# Questions for an Antibody Fv Facing an FMN Reductase-Like Domain

The target is an NADPH-dependent FMN reductase-like domain-containing protein from Sphingomonadales.

Target sequence: MTVIALSARRRSLASFENAYAVAIQLRENTGVDQFVVRTDNPIQPFRVSRCRPHHPESLLALVA

Starting antibody Fv, heavy and light chains: VH: DVQLKQSGSSLVQPSQSLSVTCTVSGFSSTIYGDHWVRQSPGKGLEWLGVIWDDGKTNYNAAFISRLSITKDNSKSQVFFKMNSLQARDTAIYYCAREVFRAYGIGTLEYWGQGTSVTVSS VL: DIQVTQTPSSLSASLGGKVTITCKTSQDIYIFLAWYQHKPGKGPRLLIHYSSRLEPGIPSRFSGSGSGRDYSFSISNLEPEDIATYYCLQRYKGSTFGGGTKLEIK

Here is the predicted structure of the unmutated complex.
Amino acid sequence: MTVIALSARRRSLASFENAYAVAIQLRENTGVDQFVVRTDNPIQPFRVSRCRPHHPESLLALVA
Amino acid sequence: DVQLKQSGSSLVQPSQSLSVTCTVSGFSSTIYGDHWVRQSPGKGLEWLGVIWDDGKTNYNAAFISRLSITKDNSKSQVFFKMNSLQARDTAIYYCAREVFRAYGIGTLEYWGQGTSVTVSS
Amino acid sequence: DIQVTQTPSSLSASLGGKVTITCKTSQDIYIFLAWYQHKPGKGPRLLIHYSSRLEPGIPSRFSGSGSGRDYSFSISNLEPEDIATYYCLQRYKGSTFGGGTKLEIK
Repeated sequence: MTVIALSARRRSLASFENAYAVAIQLRENTGVDQFVVRTDNPIQPFRVSRCRPHHPESLLALVA
Repeated sequence: DVQLKQSGSSLVQPSQSLSVTCTVSGFSSTIYGDHWVRQSPGKGLEWLGVIWDDGKTNYNAAFISRLSITKDNSKSQVFFKMNSLQARDTAIYYCAREVFRAYGIGTLEYWGQGTSVTVSS
Repeated sequence: DIQVTQTPSSLSASLGGKVTITCKTSQDIYIFLAWYQHKPGKGPRLLIHYSSRLEPGIPSRFSGSGSGRDYSFSISNLEPEDIATYYCLQRYKGSTFGGGTKLEIK
């Protein structure tokens, strides 16, 4: 991942499509399944993780 | 082919419990969620809760005090129990499996045949 | 809790026509909306997920669109087999069905 300015990085993770694209890249680079997670944070509503989410966060998509 | 087969009680007296078992066959993925949904004449479809492959659960807040979802992975079975049934709980109860295909997004793609439950007055 | 308001509650249309059903949500659901067909005696059938993505095997006369809090679903070239009740389902936070739309063919 290239260095991205903070506001640009927030916009990248503010949409599901961009979070999913990050998950694909991480899956390719690591060989490990990636979870796209709902965060309840309106500034950063999605995150990508190699760990399963726990309540109150939830799994929206899986890149396997 | 993936199949969800439901079995369990269909006639329940008021204040008693409903138990339904959902048995899943033909599925090979390790990441999935087993959801329960009911259809009643007055309300249409209502989501009740989910149990994930790792055993963690999430329940609709309106039902959490009387609902229990458990599973036996060795038998590919999910167990739905709801206590203290009343006439308003008369409905068709479905299990459904959430899978992550078609661009990875979770969907409730596979459904059981339904269990028609009548709570007699 | 995310409330989902589905309109209309019932709909009557002619064969070969087009109908549109809408769902509005109490907050942004980031396009995590699905559409289901439900016929008596059968389990619900997934038609569309992620607002507009048609499931394999579903005819292209079914379509969906929308974002934010406003979503729509259309059936064109109505056929007798389309008689059913249709539901939206939001899946962004928890799971909430719309109230349903009963479609009749006159």

Every structure and every outcome below is a model's prediction; nothing here has been measured at the bench.

## Light chain, Y to L at position 92

Q: Counting straight along the light chain, Y92 sits in the third binding loop, CDR-L3. Its backbone hydrogen-bonds to the target's R38, and its ring packs against the target's R38, F46 and L60. What happens if Y becomes L at position 92?

A: The design is less likely to bind, by the model, than the starting antibody, which remains the current lead. L92 still packs on R38 and L60, but the contact with F46 and the backbone hydrogen bond to R38 are gone. Leucine has neither the aromatic ring nor the hydroxyl of tyrosine, and that probably leaves it a poorer fit here.

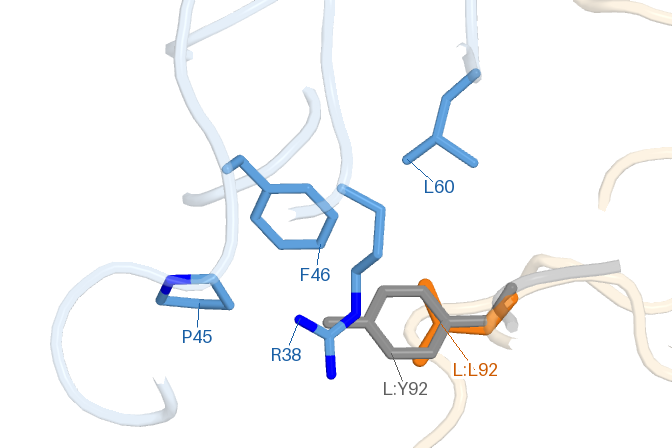
Light chain Y to L at position 92, with the old side chain in gray, the new one in orange and the target's R38, P45, F46 and L60 in blue. Each close-up shows one of several predicted models, with close polar atoms joined by dashes; only those that persist from model to model count as bonds in the text.

## Heavy chain, N to I at position 58

Q: Heavy N58 lies in CDR-H2, at the margin of the interface, where it only grazes the target's H55. What does a swap from N to I at position 58 do?

A: Predicted affinity falls, and the current lead stays in place. I58 makes no lasting contact with the target. Isoleucine gives up asparagine's polar group, which may matter near a histidine, but the original contact is so slight that the contacts explain little of the drop.

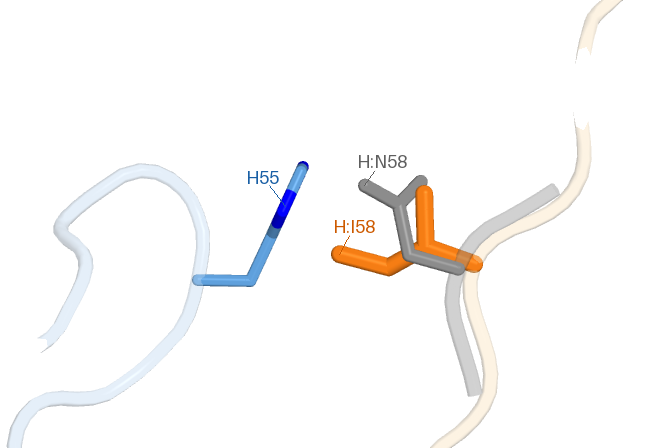
Heavy chain N to I at position 58, near the target's H55, with the old binder laid onto the new pose.

## Heavy chain, Y to R at position 103, with light chain, E to Q at position 55

Q: Two swaps arrive together. Heavy Y103, in CDR-H3, offers a backbone hydrogen bond to Y20 on a target helix. Light E55, in CDR-L2, has no steady contact with the target. How does the design fare with R at heavy 103 and Q at light 55?

A: It is superior by the score, and it becomes the current lead with both swaps aboard. The side chain of R103 packs on the target's V63 and hydrogen-bonds to the backbone of A64, while the neighboring heavy A102 pairs backbone to backbone with A64. There are costs: heavy D54 lets go of the target's R52, and light Y92 no longer packs on L60. A long, polar-tipped arginine plausibly suits this edge of the target, but Q55 touches nothing, and the two swaps are never separated.

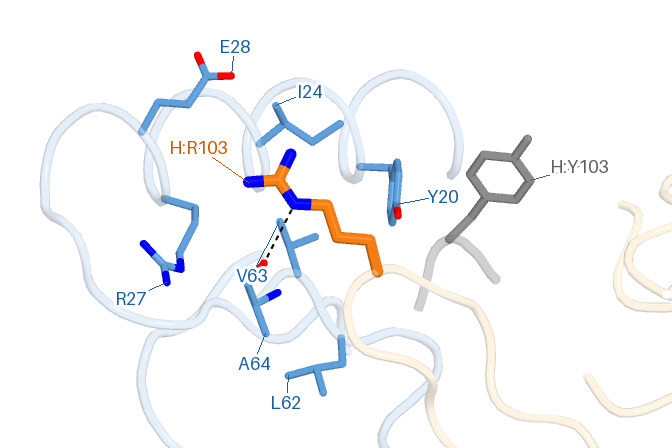
Heavy chain Y to R at position 103, with the target's Y20, V63 and A64 among the residues drawn and the old binder laid onto the new pose.

## Heavy chain, G to L at position 104

Q: Next door in CDR-H3, heavy G104 pairs backbone to backbone with the target's L62, in a strand. Glycine has no side chain. What if L takes its place at position 104?

A: By the model, this design is far less likely to bind, so the current lead is unchanged. L104 merely skims the target's Y20, A61 and L62, and the pairing with L62 is lost. So are the bond between heavy A102 and A64 and both contacts of heavy R103. The likely reason is bulk: a leucine side chain where there was none seems to push the loop off the strand.

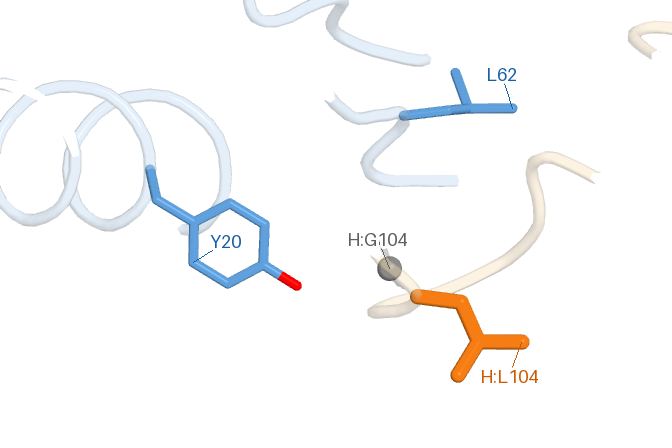
Heavy chain G to L at position 104, beside the target's Y20 and L62.

## Heavy chain, S to P at position 29

Q: Heavy S29 belongs to CDR-H1 but has no steady contact with the target. Can a swap from S to P at position 29 matter at all?

A: It does, by the model: predicted affinity rises, and the design with P29 becomes the current lead. Yet P29 makes no steady target contact either. The listed contacts do not explain the gain.

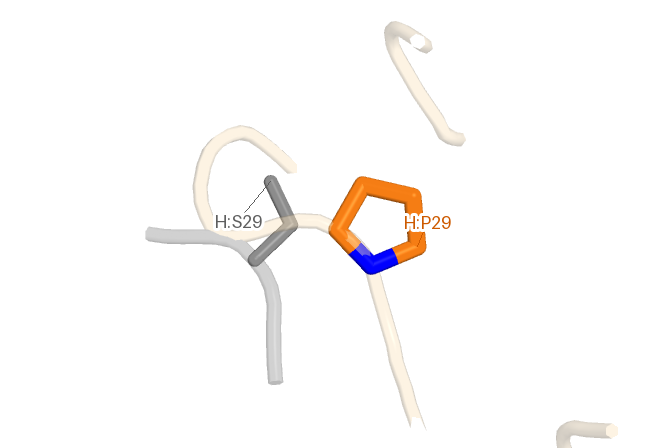
Heavy chain S to P at position 29, with no target residue close enough to be drawn.

## Heavy chain, A to V at position 102

Q: Heavy A102, in CDR-H3, pairs backbone to backbone with the target's A64. What does a somewhat larger greasy side chain bring, with A changed to V at position 102?

A: Hardly any difference; the design scores about level with the current lead, which is kept. V102 holds the backbone pairing and also packs on A64. The added contact is small, which may be why the prediction barely moves.

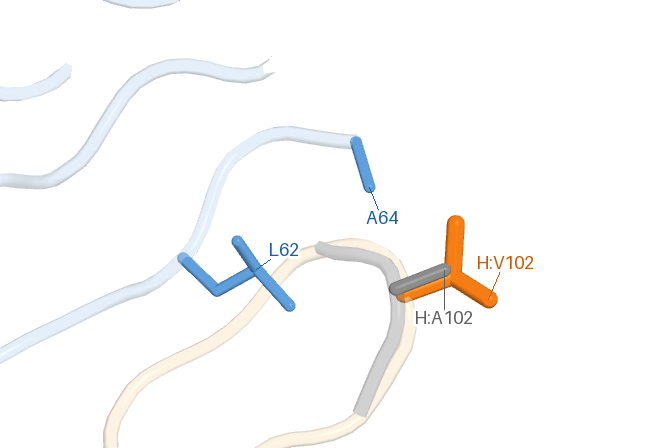
Heavy chain A to V at position 102, beside the target's L62 and A64.

## Heavy chain, F to L at position 100, with light chain, Y to I at position 30

Q: Heavy F100, in CDR-H3, packs on a run of four target residues: L59, L60, A61 and L62. Light Y30, in CDR-L1, packs on the target's P45 and F46. What if F becomes L at heavy 100 and Y becomes I at light 30?

A: The design is far inferior by the score, and the current lead stands. L100 keeps only L59 and L62. I30 still reaches F46 but leaves P45 for the target's S12 and L13. Elsewhere, heavy R103 trades its side-chain bond to A64 for a backbone bond to Y20, and heavy G106 loses its backbone pairing with L60. Both swaps remove an aromatic ring, a probable loss of packing, though this design cannot divide the blame.

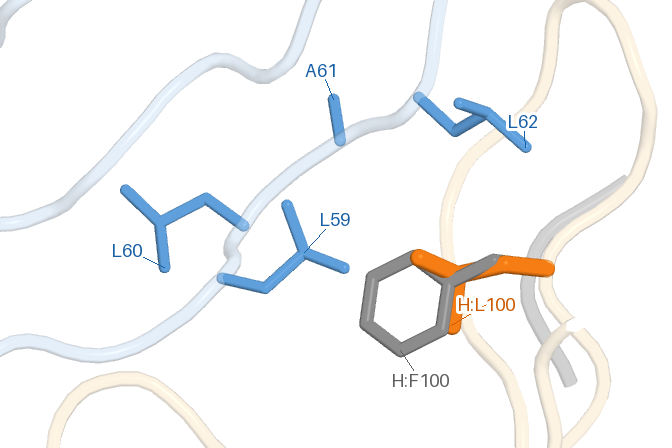
Heavy chain F to L at position 100, from the paired design, with the target's L59, L60, A61 and L62.

## Heavy chain, R to M at position 101, with light chain, F to W at position 32

Q: Heavy R101, in CDR-H3, just brushes the target's L62. Light F32, in CDR-L1, packs on F16 and L60. What happens when R becomes M at heavy 101 and F becomes W at light 32?

A: Predicted affinity falls steeply, and the current lead holds. The model cannot place this design reliably, so its new contacts are unknown. Tryptophan is larger than phenylalanine and may not fit the same space, but the change at 101 came along too, and nothing here tells them apart.

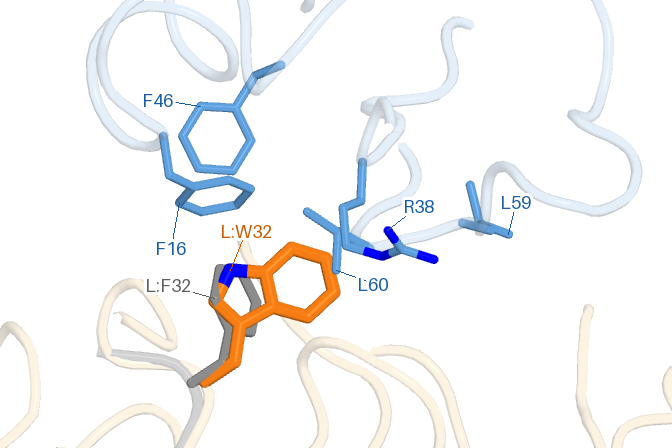
Light chain F to W at position 32, with the variant laid onto the earlier design's pose beside the target's F16, R38, F46, L59 and L60.

## Light chain, I to D at position 31

Q: Light I31, also in CDR-L1, comes only just within reach of the target's E17, an acidic residue on a helix. What does a second acid do there, with I changed to D at position 31?

A: The model calls it roughly even, and the current lead is retained. D31 now sits near E17 with the same negative charge, which should be mildly unfavorable. Across the interface, heavy I31 packs on the target's R52 instead of L62. Perhaps the original contact was too faint for its loss to count.

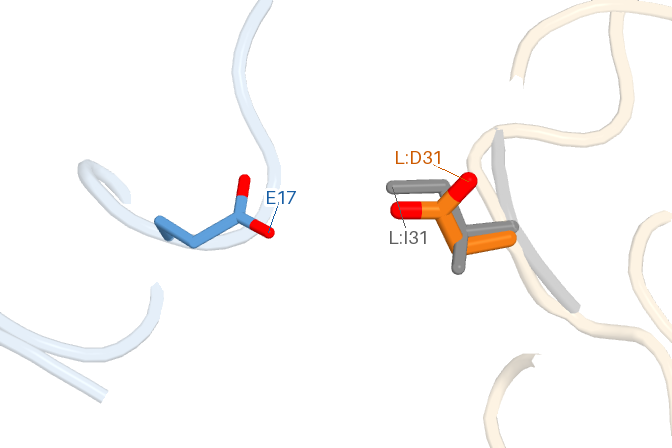
Light chain I to D at position 31, near the target's E17.

## Heavy chain, F to L at position 100

Q: Now the heavy-chain swap at 100 stands alone, with light Y30 left as it was. F100 packs on the target's L59, L60, A61 and L62. How does L do in its place?

A: It is less likely to bind, by the model, and the current lead remains. L100 packs on L59, A61 and L62 but gives up L60. Leucine is greasy enough for this strand, yet smaller and without a ring, so it probably covers less of it. The drop is milder than in the paired design, which suggests that I30 adds harm of its own.

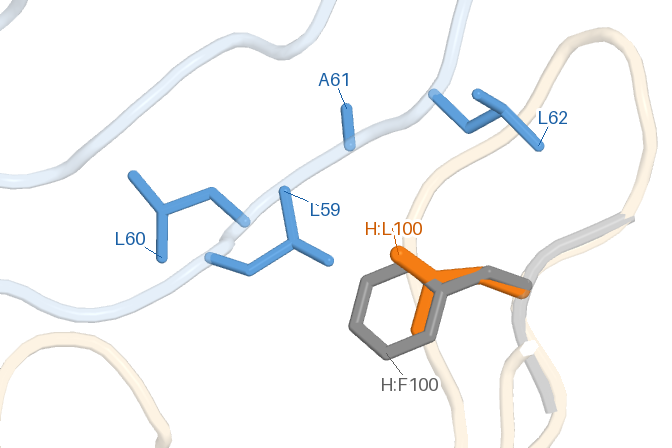
Heavy chain F to L at position 100, on its own, with the target's L59, L60, A61 and L62.

## Heavy chain, D to Y at position 53, with light chain, Y to F at position 92

Q: Heavy D53, in CDR-H2, forms a salt bridge with the target's R52. Light Y92 hydrogen-bonds to R38 through its backbone and packs on R38 and F46. What if D becomes Y at heavy 53 and Y becomes F at light 92?

A: This design is much inferior by the score, and the current lead is untouched. The model settles on no dependable placement, so the new contacts cannot be read. Tyrosine carries no negative charge to pair with R52, a likely part of the loss. What F92 contributes stays open.

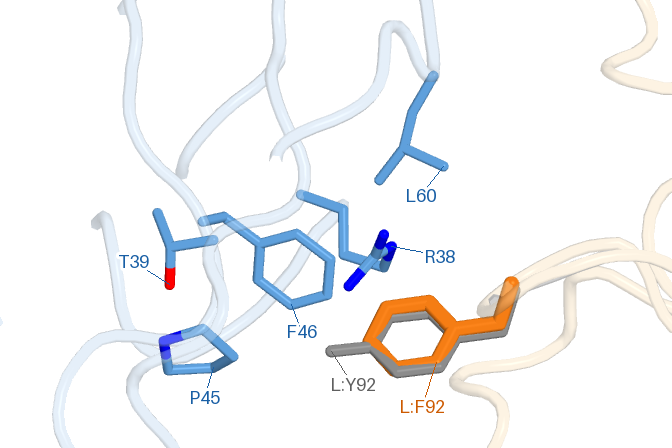
Light chain Y to F at position 92, with the variant laid onto the earlier design's pose beside the target's R38, T39, P45, F46 and L60.

## Light chain, F to T at position 32

Q: Light F32 packs on the target's F16 and L60. What happens if this ring gives way to a small, polar side chain, F to T at position 32?

A: Predicted affinity drops sharply, and the current lead is kept. T32 has only a glancing touch on L60. Two bonds elsewhere also vanish: the one from heavy R103 to the backbone of A64 and the one from light Y50 to E17. Threonine is probably too small to fill the space the ring occupied.

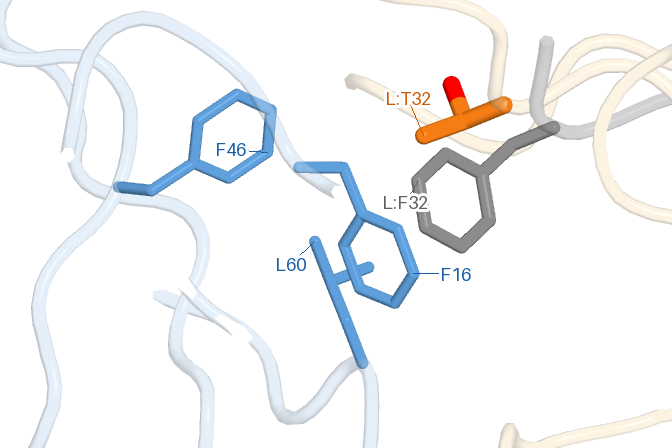
Light chain F to T at position 32, beside the target's F16, F46 and L60.

## Heavy chain, D to Y at position 53

Q: Here the swap at heavy 53 is made without a partner. D53 holds the target's R52 by a salt bridge. What does Y do there on its own?

A: The design is far less likely to bind, by the model, so the current lead does not change. Again no trustworthy placement emerges, and the new contacts are unknown. Losing the negative charge opposite R52 is the likely cause, and this swap alone is enough for a large predicted loss.

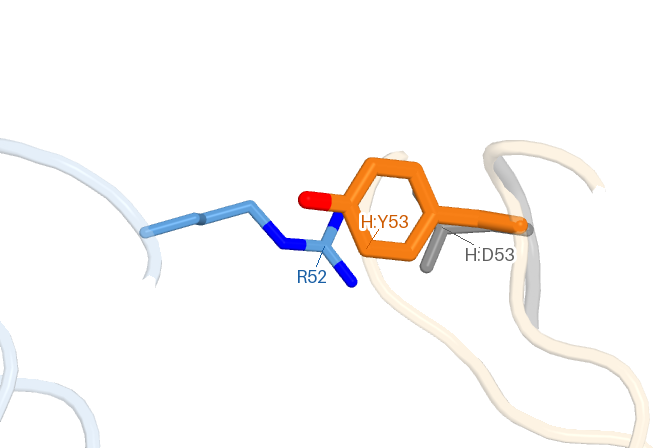
Heavy chain D to Y at position 53, with the variant laid onto the earlier design's pose beside the target's R52.

## Heavy chain, I to F at position 31, with light chain, Y to L at position 92

Q: Heavy I31, in CDR-H1, packs on the target's F35 and L62. Light Y92 packs on R38 and F46 and gives R38 a backbone hydrogen bond. What follows from F at heavy 31 and L at light 92?

A: By the score this design is greatly inferior, and the current lead stays. F31 actually touches more, packing on F35, R52 and L62, and heavy D54 gains a salt bridge with R52. L92 keeps its packing on R38 and F46 but loses the backbone bond to R38, as it did when tried alone. That lost bond may contribute, but the contacts do not account for so large a fall.

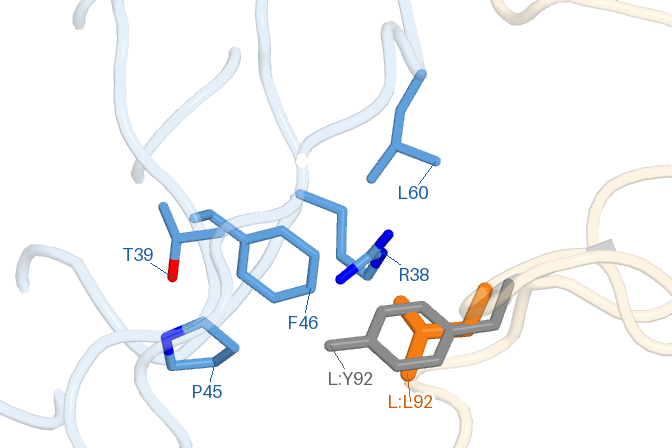
Light chain Y to L at position 92, from the paired design, beside the target's R38, T39, P45, F46 and L60.

## Light chain, Y to D at position 30

Q: Light Y30 packs on the target's P45 and F46. Can a small charged side chain serve instead, with Y changed to D at position 30?

A: Predicted affinity falls, and the current lead carries on. D30 finds a hydrogen bond to the backbone of F16 and still packs on F46, but P45 is abandoned. Heavy F100 also loses L62, and light Y50 loses its bond to E17. A short acid probably makes a poor substitute for a broad ring against proline and phenylalanine.

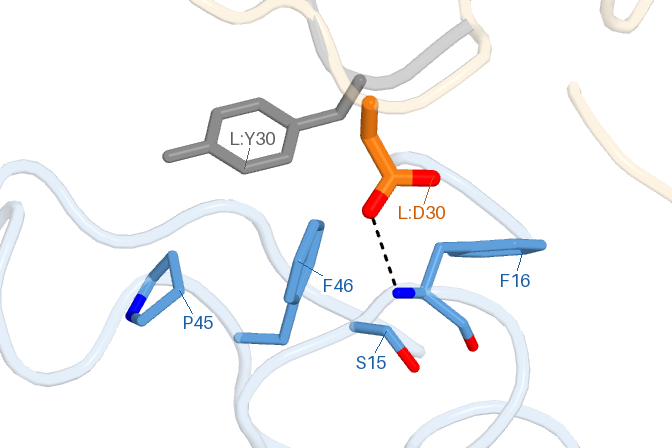
Light chain Y to D at position 30, beside the target's S15, F16, P45 and F46.

## Heavy chain, I to E at position 31, with heavy chain, F to I at position 100

Q: Both swaps fall on the heavy chain. I31 packs on the target's F35 and L62, and F100 on L59, L60, A61 and L62. What do E at position 31 and I at position 100 do together?

A: The design is far less likely to bind, by the model, and the current lead survives. With no reliable placement, there are no new contacts to describe. A charged glutamate is an unlikely partner for F35 and L62, and isoleucine lacks the ring of F100; their shares cannot be separated.

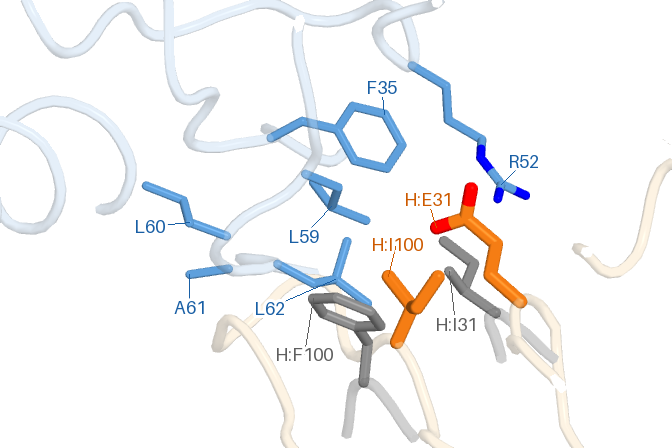
Heavy chain I to E at position 31 and F to I at position 100, with the variant laid onto the earlier design's pose beside the target's F35, R52, L59, L60, A61 and L62.

## Heavy chain, T to I at position 107

Q: Heavy T107 is in CDR-H3 but has no steady contact with the target. What does a swap from T to I at position 107 change?

A: The design is superior by the score and takes over as the current lead. I107 has no steady target contact either, so the reason is not visible in the contacts.

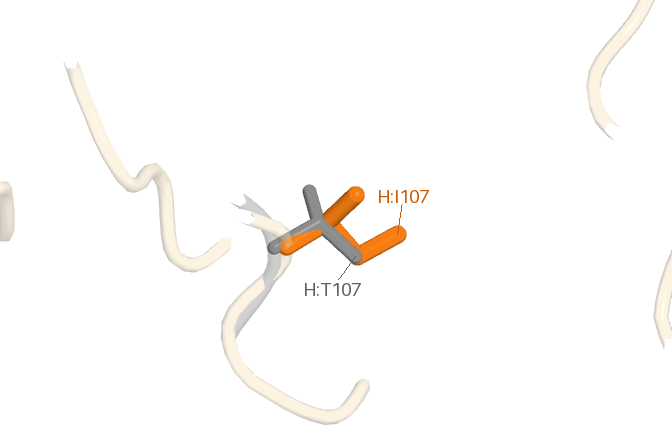
Heavy chain T to I at position 107, with no target residue close enough to be drawn.

## Light chain, F to V at position 32

Q: Light F32 still packs on the target's F16 and L60. If the side chain stays greasy but shrinks, F to V at position 32, is that enough?

A: No: predicted affinity falls a long way, and the current lead remains. V32 hardly meets L60 and misses F16. Light R53 gains a salt bridge with E17 and light Y92 packs on P45, but light Y50 loses its bond to E17. Since valine is greasy and still does badly, the size and ring of phenylalanine are probably what count.

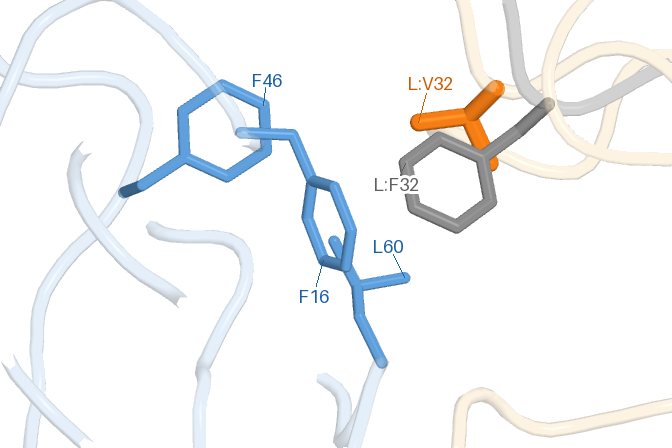
Light chain F to V at position 32, beside the target's F16, F46 and L60.

## What this target wants from a binder

The best design overall is the one that took the lead with heavy I107. It also carries heavy R103, light Q55 and heavy P29, and the model rates it far more likely to bind than the starting antibody.

Final design, heavy and light chains: VH: DVQLKQSGSSLVQPSQSLSVTCTVSGFSPTIYGDHWVRQSPGKGLEWLGVIWDDGKTNYNAAFISRLSITKDNSKSQVFFKMNSLQARDTAIYYCAREVFRARGIGILEYWGQGTSVTVSS VL: DIQVTQTPSSLSASLGGKVTITCKTSQDIYIFLAWYQHKPGKGPRLLIHYSSRLQPGIPSRFSGSGSGRDYSFSISNLEPEDIATYYCLQRYKGSTFGGGTKLEIK

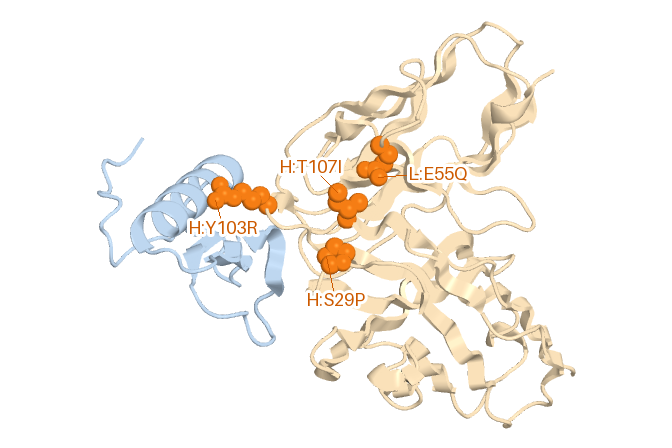
The whole final complex, with the target in pale blue, the binder in pale orange and the side chains that differ from the start as orange spheres.

The predictions favor a binder that lays rings on the target's greasy surface and keeps its backbone close to the strand from L59 to L62. At heavy 100 they favor phenylalanine over leucine. At light 32 they favor phenylalanine clearly over threonine and valine; tryptophan also did badly, but only alongside another swap. Light 30 appears to want tyrosine, with aspartate worse and isoleucine tried only in company.

Light 92 is best left as tyrosine, since leucine loses the backbone bond to R38 both times; phenylalanine was never tested alone. Heavy 53 needs its negative charge for R52. Heavy 104 wants glycine, because bulk there costs the loop its backbone pairing. Heavy 103 seems to suit arginine, with the doubt that Q55 came with it.

Some places look forgiving: valine at heavy 102 and aspartate at light 31 change little. At heavy 31, both replacements came with partners in poor designs, so keeping isoleucine is the cautious choice. Heavy 29 and 107 improve the prediction without touching the target, a reminder that contacts do not tell the whole story. What the predictions advise against is shrinking the central rings, removing the acid opposite R52, or adding bulk at heavy 104.